Q: The target is a phage associated protein with this sequence: MSKLKLAHAATFKTEVKIPVPAGEPVAVEFEFVWMNRKAMDEFADDCDRKDRIDADLVLKITKSWGFEDEFNAENMAYLLDEYPYSGGEIISAFYQAYSAAREKN

The starting design is a 77-residue minibinder: SVDDEDLESLDAEELASSFFAIYERAADGKDAEFAKRAADRFESIAEQNKGDSDLRILGSIGAFLLSNLAATIEAAQ

Modelled complex:
């Protein structure tokens, strides 16, 4: 009788390489929300909005992170402001993992 | 890798499957113009494929990421 638990988004973990001044990118583990197609469609709508805020987008896809700092909106905004490439790297890693998982026939 | 000629010649499915390579080329090369041209292609994918949910999703998110990357590169220069 029991099937997969479909009432809640599962999560997955992946490494995000955060570009930093001087040196190699720093690998940090991120825990992302598995989004079904409807949720991904809504996220794409959010990305199209003219008034979007990058930190809000990252927060929507992220459950937790591997930084020692508390995972919250204030620290996410600080990360994206202090490391300007980080928001793009995080969302790109999320999208790549999502795309890879959905290419199965 | 995806070069400038590929951006114009690849179809929607090929561009979609190449997103990571396109993004990394622009980011590693600090090439805002390539990122902008790629963003335009992904925006077109979304506009031309509203009836194909996957291509619309990929096009919209890809265009956002590439446009944001271009802006970030330009701000750093």
């Amino acid at each position: 009788m029991s099937k997969l638990k479909l009432a809640h988004a599962a999560t997955f973990k992946t490494e995000v390489k955060i570009p930093v001044p001087a040196g190699e990118p720093v690998a940090v583990e991120f825990e992302f929300v598995w989004m079904n197609r409807k949720a991904m469609d809504e996220f794409a709508d959010d990305c199209d909005r003219k008034d979007r805020i990058d930190a809000d987008l990252v927060l929507k896809i992220t459950k937790s992170w591997g930084f020692e700092d508390e995972f919250n909106a204030e620290n996410m905004a600080y990360l994206l402001d202090e490391y300007p490439y980080s928001g793009g790297e995080i969302i790109s890693a999320f999208y790549q993992a999502y795309s890879a998982a959905r290419e199965k026939n | 890798s995806v070069d400038d000629e590929d951006l114009e010649s690849l179809d929607a499915e090929e561009l979609a499957s190449s997103f990571f390579a396109i993004y990394e080329r622009a980011a590693d090369g600090k090439d805002a113009e390539f990122a902008k041209r790629a963003a335009d292609r992904f925006e077109s994918i979304a506009e031309q494929n509203k009836g194909d949910s996957d291509l619309r999703i990929l096009g919209s998110i890809g265009a956002f990421l590439l446009s944001n990357l271009a802006a970030t590169i330009e701000a750093a220069q």

Where do they meet?

A: Mainly where binder helix 4 lies against target helices, covering Met40, Phe43, Tyr85, Ile91 and Tyr95 beside the acidic Asp41, Asp45 and Asp48. All structures and outcomes here are a model's predictions, not laboratory measurements.

Q: What does p.Phe64Tyr do?

A: Binder Phe64, on helix 4, rests against target Cys47, Arg52, Leu57 and Ile91. The variant ranks higher than the start and becomes the best design so far. Tyrosine keeps that packing and adds a hydrogen bond to target Asp54, the likely source of the gain.

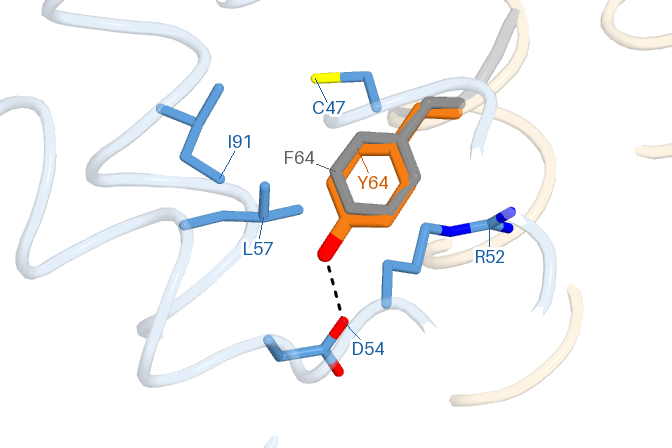
Binder p.Phe64Tyr, old side chain gray and new orange, with target Cys47, Arg52, Asp54, Leu57 and Ile91 in blue. These views use one predicted model apiece and draw its polar contacts as dashes; the text counts only contacts that most of the models share.

Q: And adding p.Glu24Arg?

A: Glu24, on binder helix 2, has no steady partner. The calculation favors this substitution, so it is carried forward. Arg24 forms a salt bridge with target Glu89, suggesting that positive charge suits this spot.

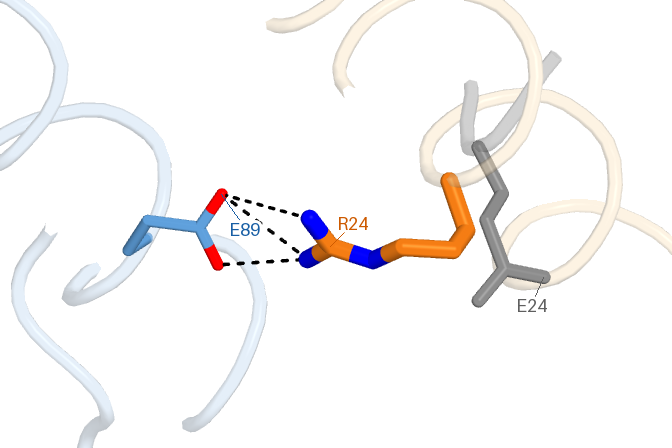
Binder p.Glu24Arg with target Glu89.

Q: What about p.Tyr23Ser with p.Ser60Asn?

A: Binder Tyr23 grazes target Gly88, Glu89 and Ser92, while binder Ser60 touches target Ala44 and hydrogen-bonds to Asp48. The pair ranks far lower than the best design so far. The binder cannot be placed reliably, so contacts offer no explanation.

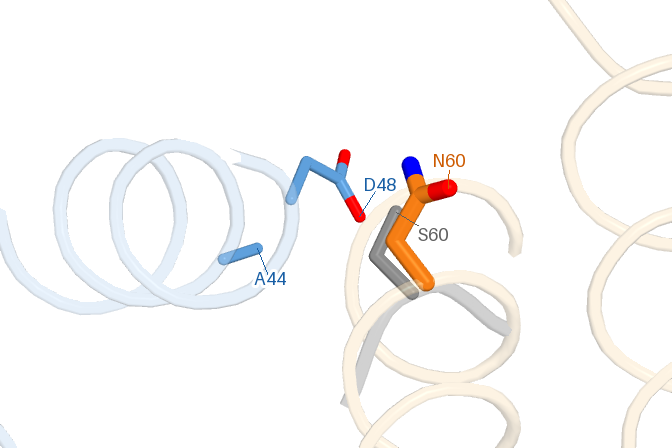
Binder p.Ser60Asn, overlaid on the earlier pose, with target Ala44 and Asp48.

Q: How do p.Leu65Ile and p.Ile73Trp fare?

A: Binder Leu65 nestles among target Gly88, Ile91, Ser92 and Tyr95, and binder Ile73 meets target Tyr85. Together they underperform badly in silico. Trp73 still reaches Tyr85, but Ile65 retains only Ile91. Branching near the backbone may fit poorly, though tryptophan's bulk could also contribute.

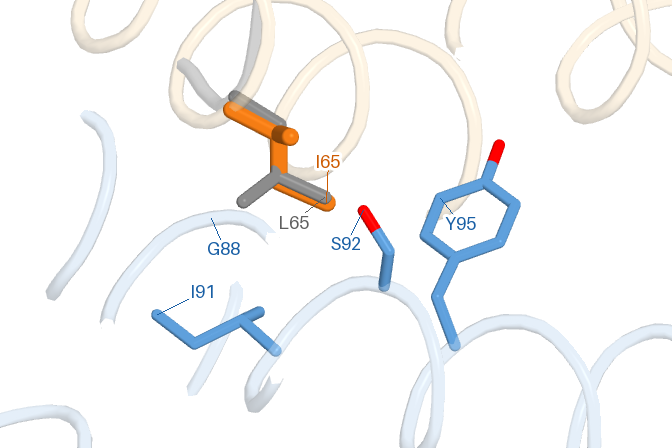
Binder p.Leu65Ile with target Gly88, Ile91, Ser92 and Tyr95.

Q: And p.Ala76Asn?

A: Ala76, near the binder's end, brushes target Tyr85. The ranking hardly moves, and alanine stays. Asparagine only skims target Pro84 and Tyr85, probably too lightly to matter.

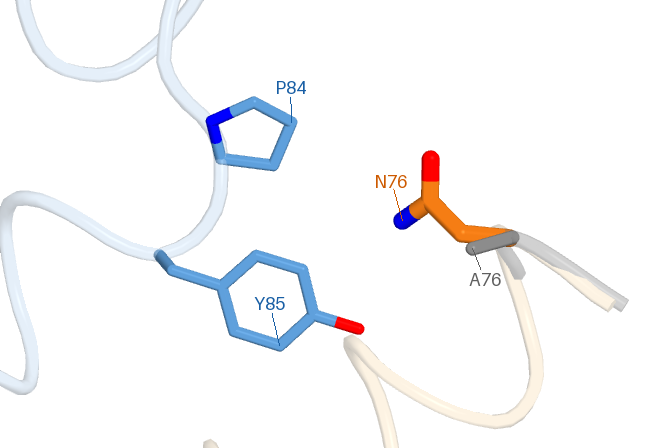
Binder p.Ala76Asn with target Pro84 and Tyr85.

Q: What of p.Asp54Glu plus p.Thr72Glu?

A: Binder Asp54 forms salt bridges with target Arg37 and Arg102 and a hydrogen bond to Tyr98. Binder Thr72 lies against target Pro84 and Tyr85. This variant is strongly disfavored by the calculation. Glu54 keeps only Arg102, Glu72 keeps only Tyr85, and packing on target Tyr95 and Tyr98 thins elsewhere. Either longer side chain might disturb the fit.

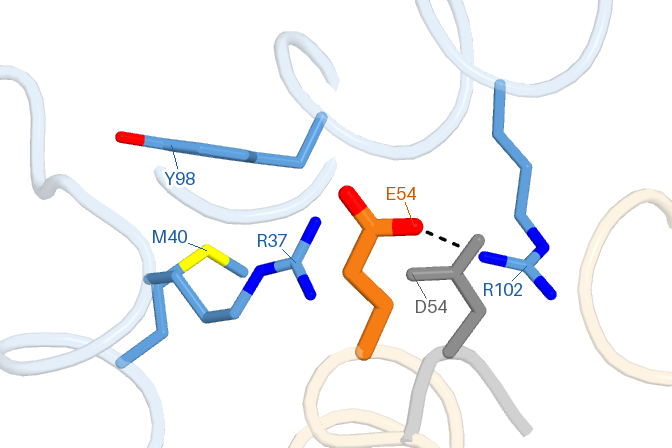
Binder p.Asp54Glu with target Arg37, Met40, Tyr98 and Arg102.

Q: What happens with p.Leu55Tyr?

A: Binder Leu55 just reaches target Arg102. The variant ranks about level and is set aside. Tyrosine finds no lasting partner, consistent with a peripheral position.

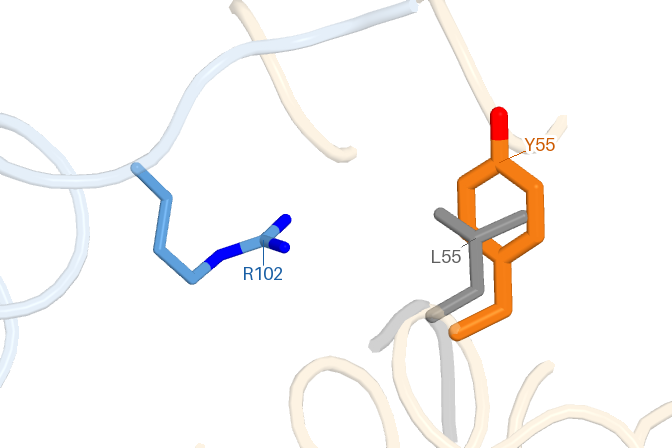
Binder p.Leu55Tyr with target Arg102.

Q: And p.Lys36Arg?

A: Lys36, on binder helix 3, makes no steady target contact. The calculation shows no real preference, so lysine remains. Arginine preserves the charge and likewise stays clear of the target.

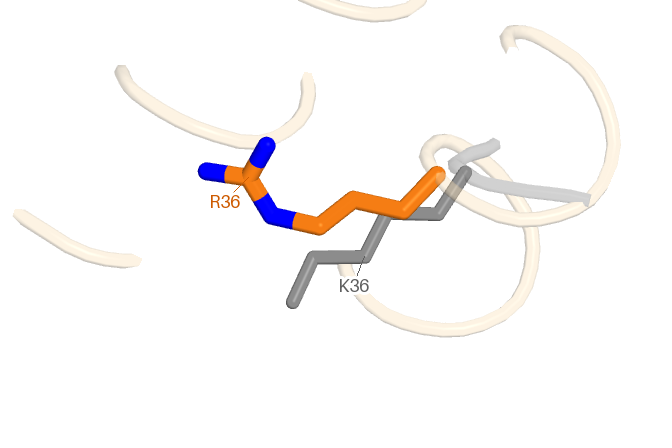
Binder p.Lys36Arg, with no target residue near enough to draw.

Q: How about p.Asp54Ile with p.Ser60Tyr?

A: Binder Asp54 engages target Arg37, Tyr98 and Arg102, and binder Ser60 engages target Ala44 and Asp48. The pair performs about equally in silico and is not kept. Ile54 leans on both arginines, Tyr60 has no steady contact, and binder Arg56 loses salt bridges to target Asp45 and Asp48. New hydrogen bonds from binder Tyr64 to the target backbone at Arg52 and Ile53 may compensate.

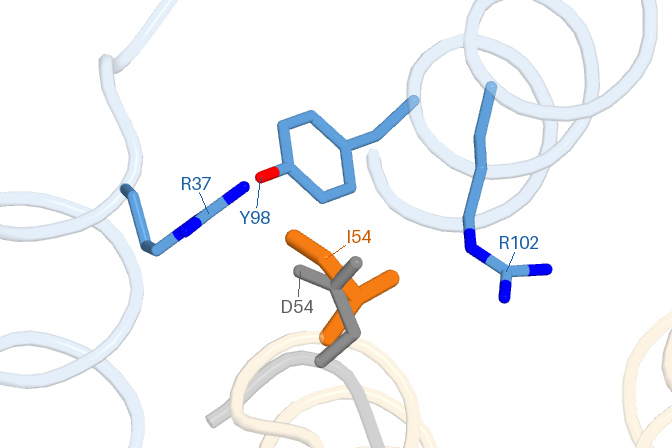
Binder p.Asp54Ile with target Arg37, Tyr98 and Arg102.

Q: What does p.Asn68Ala do?

A: Binder Asn68 lightly touches target Asp54. The rank is essentially unchanged, and asparagine stays. Alanine gives up that touch, which apparently contributes little.

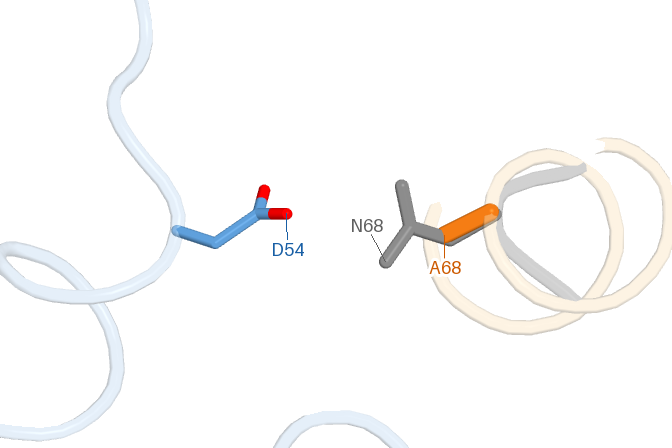
Binder p.Asn68Ala with target Asp54.

Q: And p.Tyr23His with p.Ile57Met?

A: Binder Tyr23 skims target Gly88, Glu89 and Ser92, while binder Ile57 covers target Met40, Asp41, Ala44 and Tyr98. The result is roughly a tie, and neither is adopted. His23 has no steady partner, and Met57 reaches target Met40, Phe43, Phe94 and Tyr98. That aromatic packing may offset losses such as binder Arg24's salt bridge.

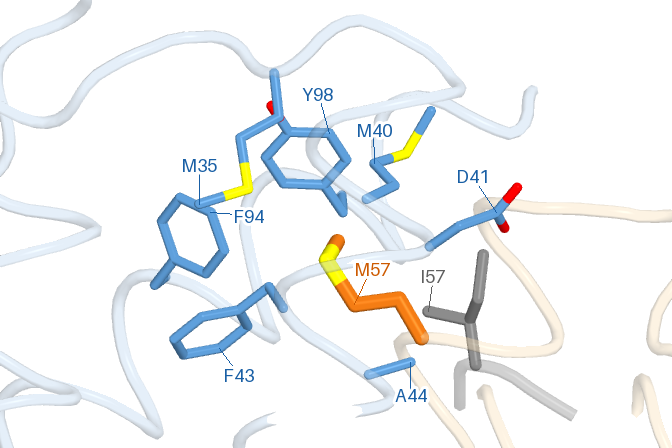
Binder p.Ile57Met with target residues including Met40, Phe43, Phe94 and Tyr98.

Q: What about p.Gly62Lys?

A: Binder Gly62 grazes target Tyr95. The variant ranks far lower. Lysine lies against that ring, but hydrogen bonds from binder Asp54 and Arg56 to target Tyr98 and Asp41 disappear. A long side chain may nudge helix 4 out of place.

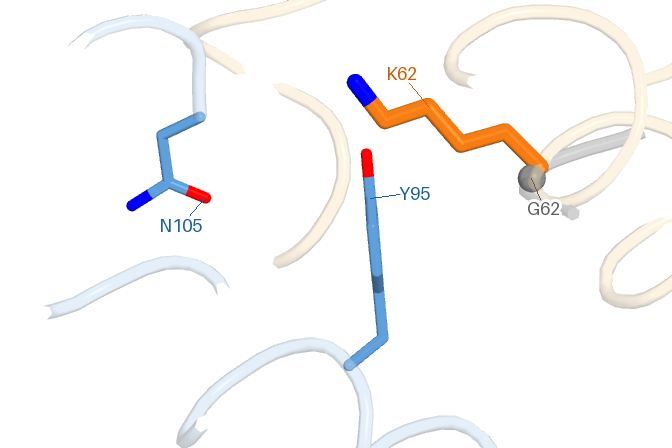
Binder p.Gly62Lys with target Tyr95 and Asn105.

Q: How does p.Asp54Gln compare?

A: Binder Asp54 bonds with target Arg37, Tyr98 and Arg102. Glutamine is neither favored nor disfavored, and is not kept. It only brushes those residues, so the aspartate's bonds seem dispensable.

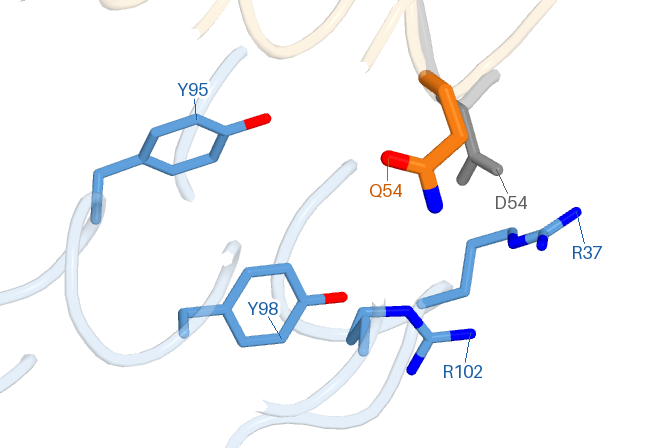
Binder p.Asp54Gln with target Arg37, Tyr95, Tyr98 and Arg102.

Q: And p.Leu65Arg?

A: Binder Leu65 sits among target Gly88, Ile91, Ser92 and Tyr95. The calculation heavily disfavors this substitution. No reliable arrangement emerges, plausibly because this snug patch cannot house a long, charged side chain.

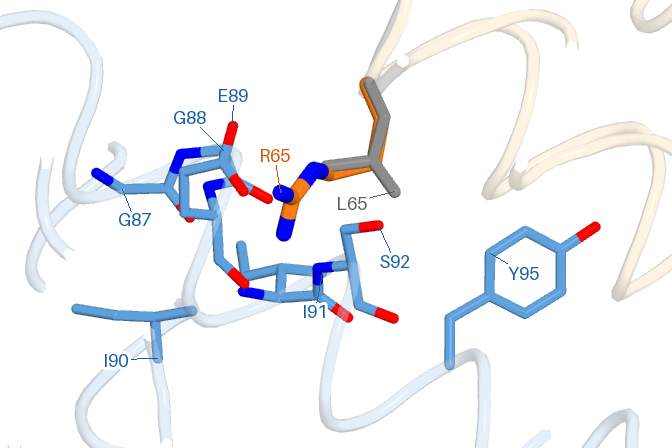
Binder p.Leu65Arg, overlaid on the earlier pose, with target residues including Gly88, Ile91, Ser92 and Tyr95.

Q: What of p.Leu69Lys?

A: Binder Leu69 rests on target Tyr85. Lysine underperforms in silico. It pairs instead with target Glu89, which binder Arg24 loses, so packing seems to be sacrificed merely to relocate a salt bridge.

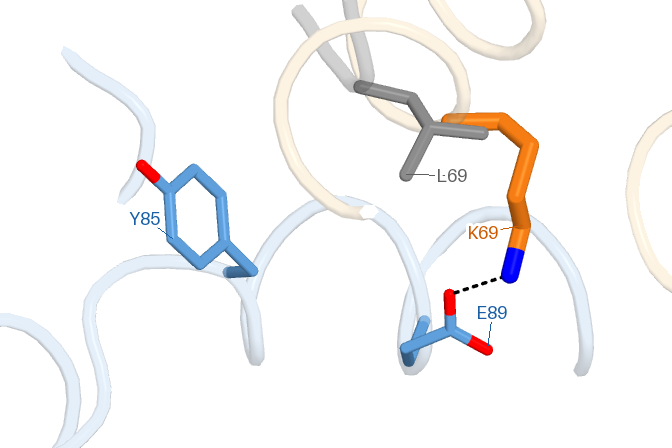
Binder p.Leu69Lys with target Tyr85 and Glu89.

Q: How about p.Leu58Thr with p.Ala76Asn?

A: Binder Leu58 contacts target Tyr95, Tyr98 and Arg102, its backbone hydrogen-bonding to Tyr95. Binder Ala76 brushes target Tyr85. The pair outperforms the best design so far in silico, and both are carried forward. Thr58 packs against Tyr95 and hydrogen-bonds to it, while Asn76 stays marginal. Since p.Ala76Asn alone is neutral, the gain probably comes from threonine, whose small, polar side chain can partner a tyrosine hydroxyl.

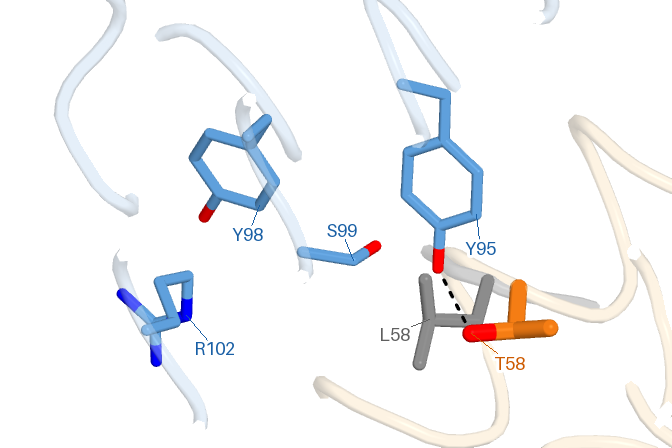
Binder p.Leu58Thr with target Tyr95, Tyr98, Ser99 and Arg102.

Q: And p.Tyr64Asp with p.Leu65Asn?

A: Binder Tyr64 meets target Cys47, Arg52, Asp54 and Leu57, and binder Leu65 meets target Gly88, Ile91 and Ser92. This variant ranks far lower. The model finds no dependable placement, probably because short polar groups cannot replace the central packing, though their separate effects are unknown.

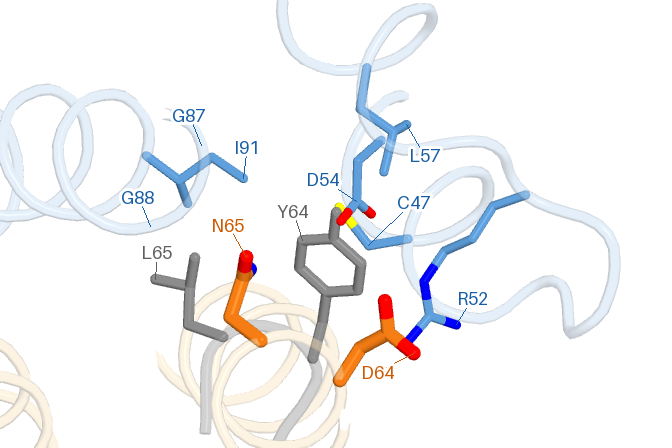
Binder p.Tyr64Asp and p.Leu65Asn with target residues including Cys47, Arg52, Asp54, Leu57 and Ile91.

Q: What about p.Asn68Tyr with p.Ile73Trp?

A: Binder Asn68 grazes target Asp54 and Gly88, and binder Ile73 lies against target Tyr85. The pair is strongly disfavored by the calculation. Tyr68 gains packing and hydrogen bonds around target Pro84 and Gly87, yet Trp73 scarcely reaches Tyr85 and binder Leu69 loses it. Added bulk may disrupt this patch. Both variants containing Trp73 rank far lower, but neither isolates it.

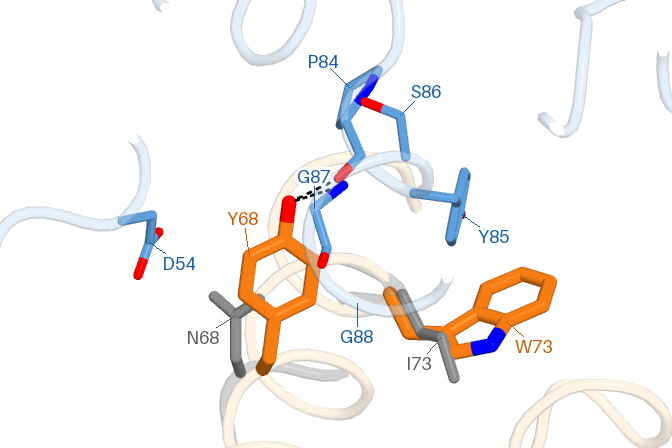
Binder p.Asn68Tyr and p.Ile73Trp with target Asp54 and Pro84 through Gly88.

Q: Which design is best overall?

A: The one combining p.Glu24Arg, p.Leu58Thr, p.Phe64Tyr and p.Ala76Asn ranks far higher than the start, with a confidently predicted interface: SVDDEDLESLDAEELASSFFAIYRRAADGKDAEFAKRAADRFESIAEQNKGDSDLRITGSIGAYLLSNLAATIEANQ

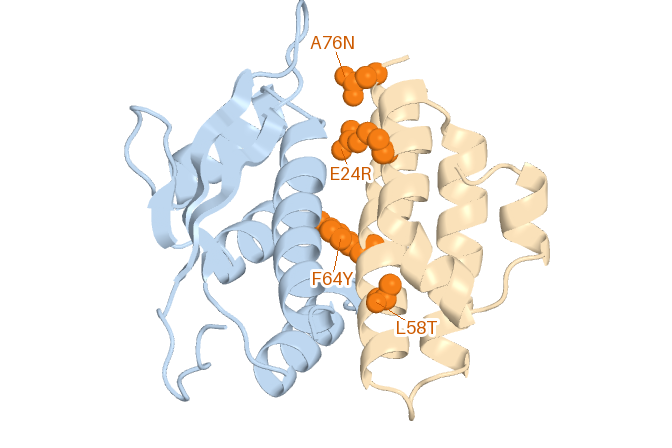
The final complex, target pale blue and binder pale orange, with side chains that differ from the start as orange spheres.

Q: What does this target want from a binder?

A: The predictions favor a helix with a closely fitted hydrophobic face. Binder Ile57 and Ile61 cover target Met40, Phe43 and Tyr95, binder Leu65 meets target Ile91, and binder Leu69, Thr72 and Ile73 surround target Tyr85. From helix 2, binder Phe20 adds packing around target Tyr95.

They also favor matched polar partners: binder Tyr64 for target Asp54, binder Arg24 for target Glu89, and probably binder Thr58 for target Tyr95. Binder Arg56 and Ser60 face the acidic patch, while binder positions 36, 54, 55, 68 and 76 each tolerate a lone substitution.

The predictions argue against long, charged side chains at binder positions 62, 65 and 69, short polar ones at 64 and 65 together, and bulky rings at 68 and 73 together.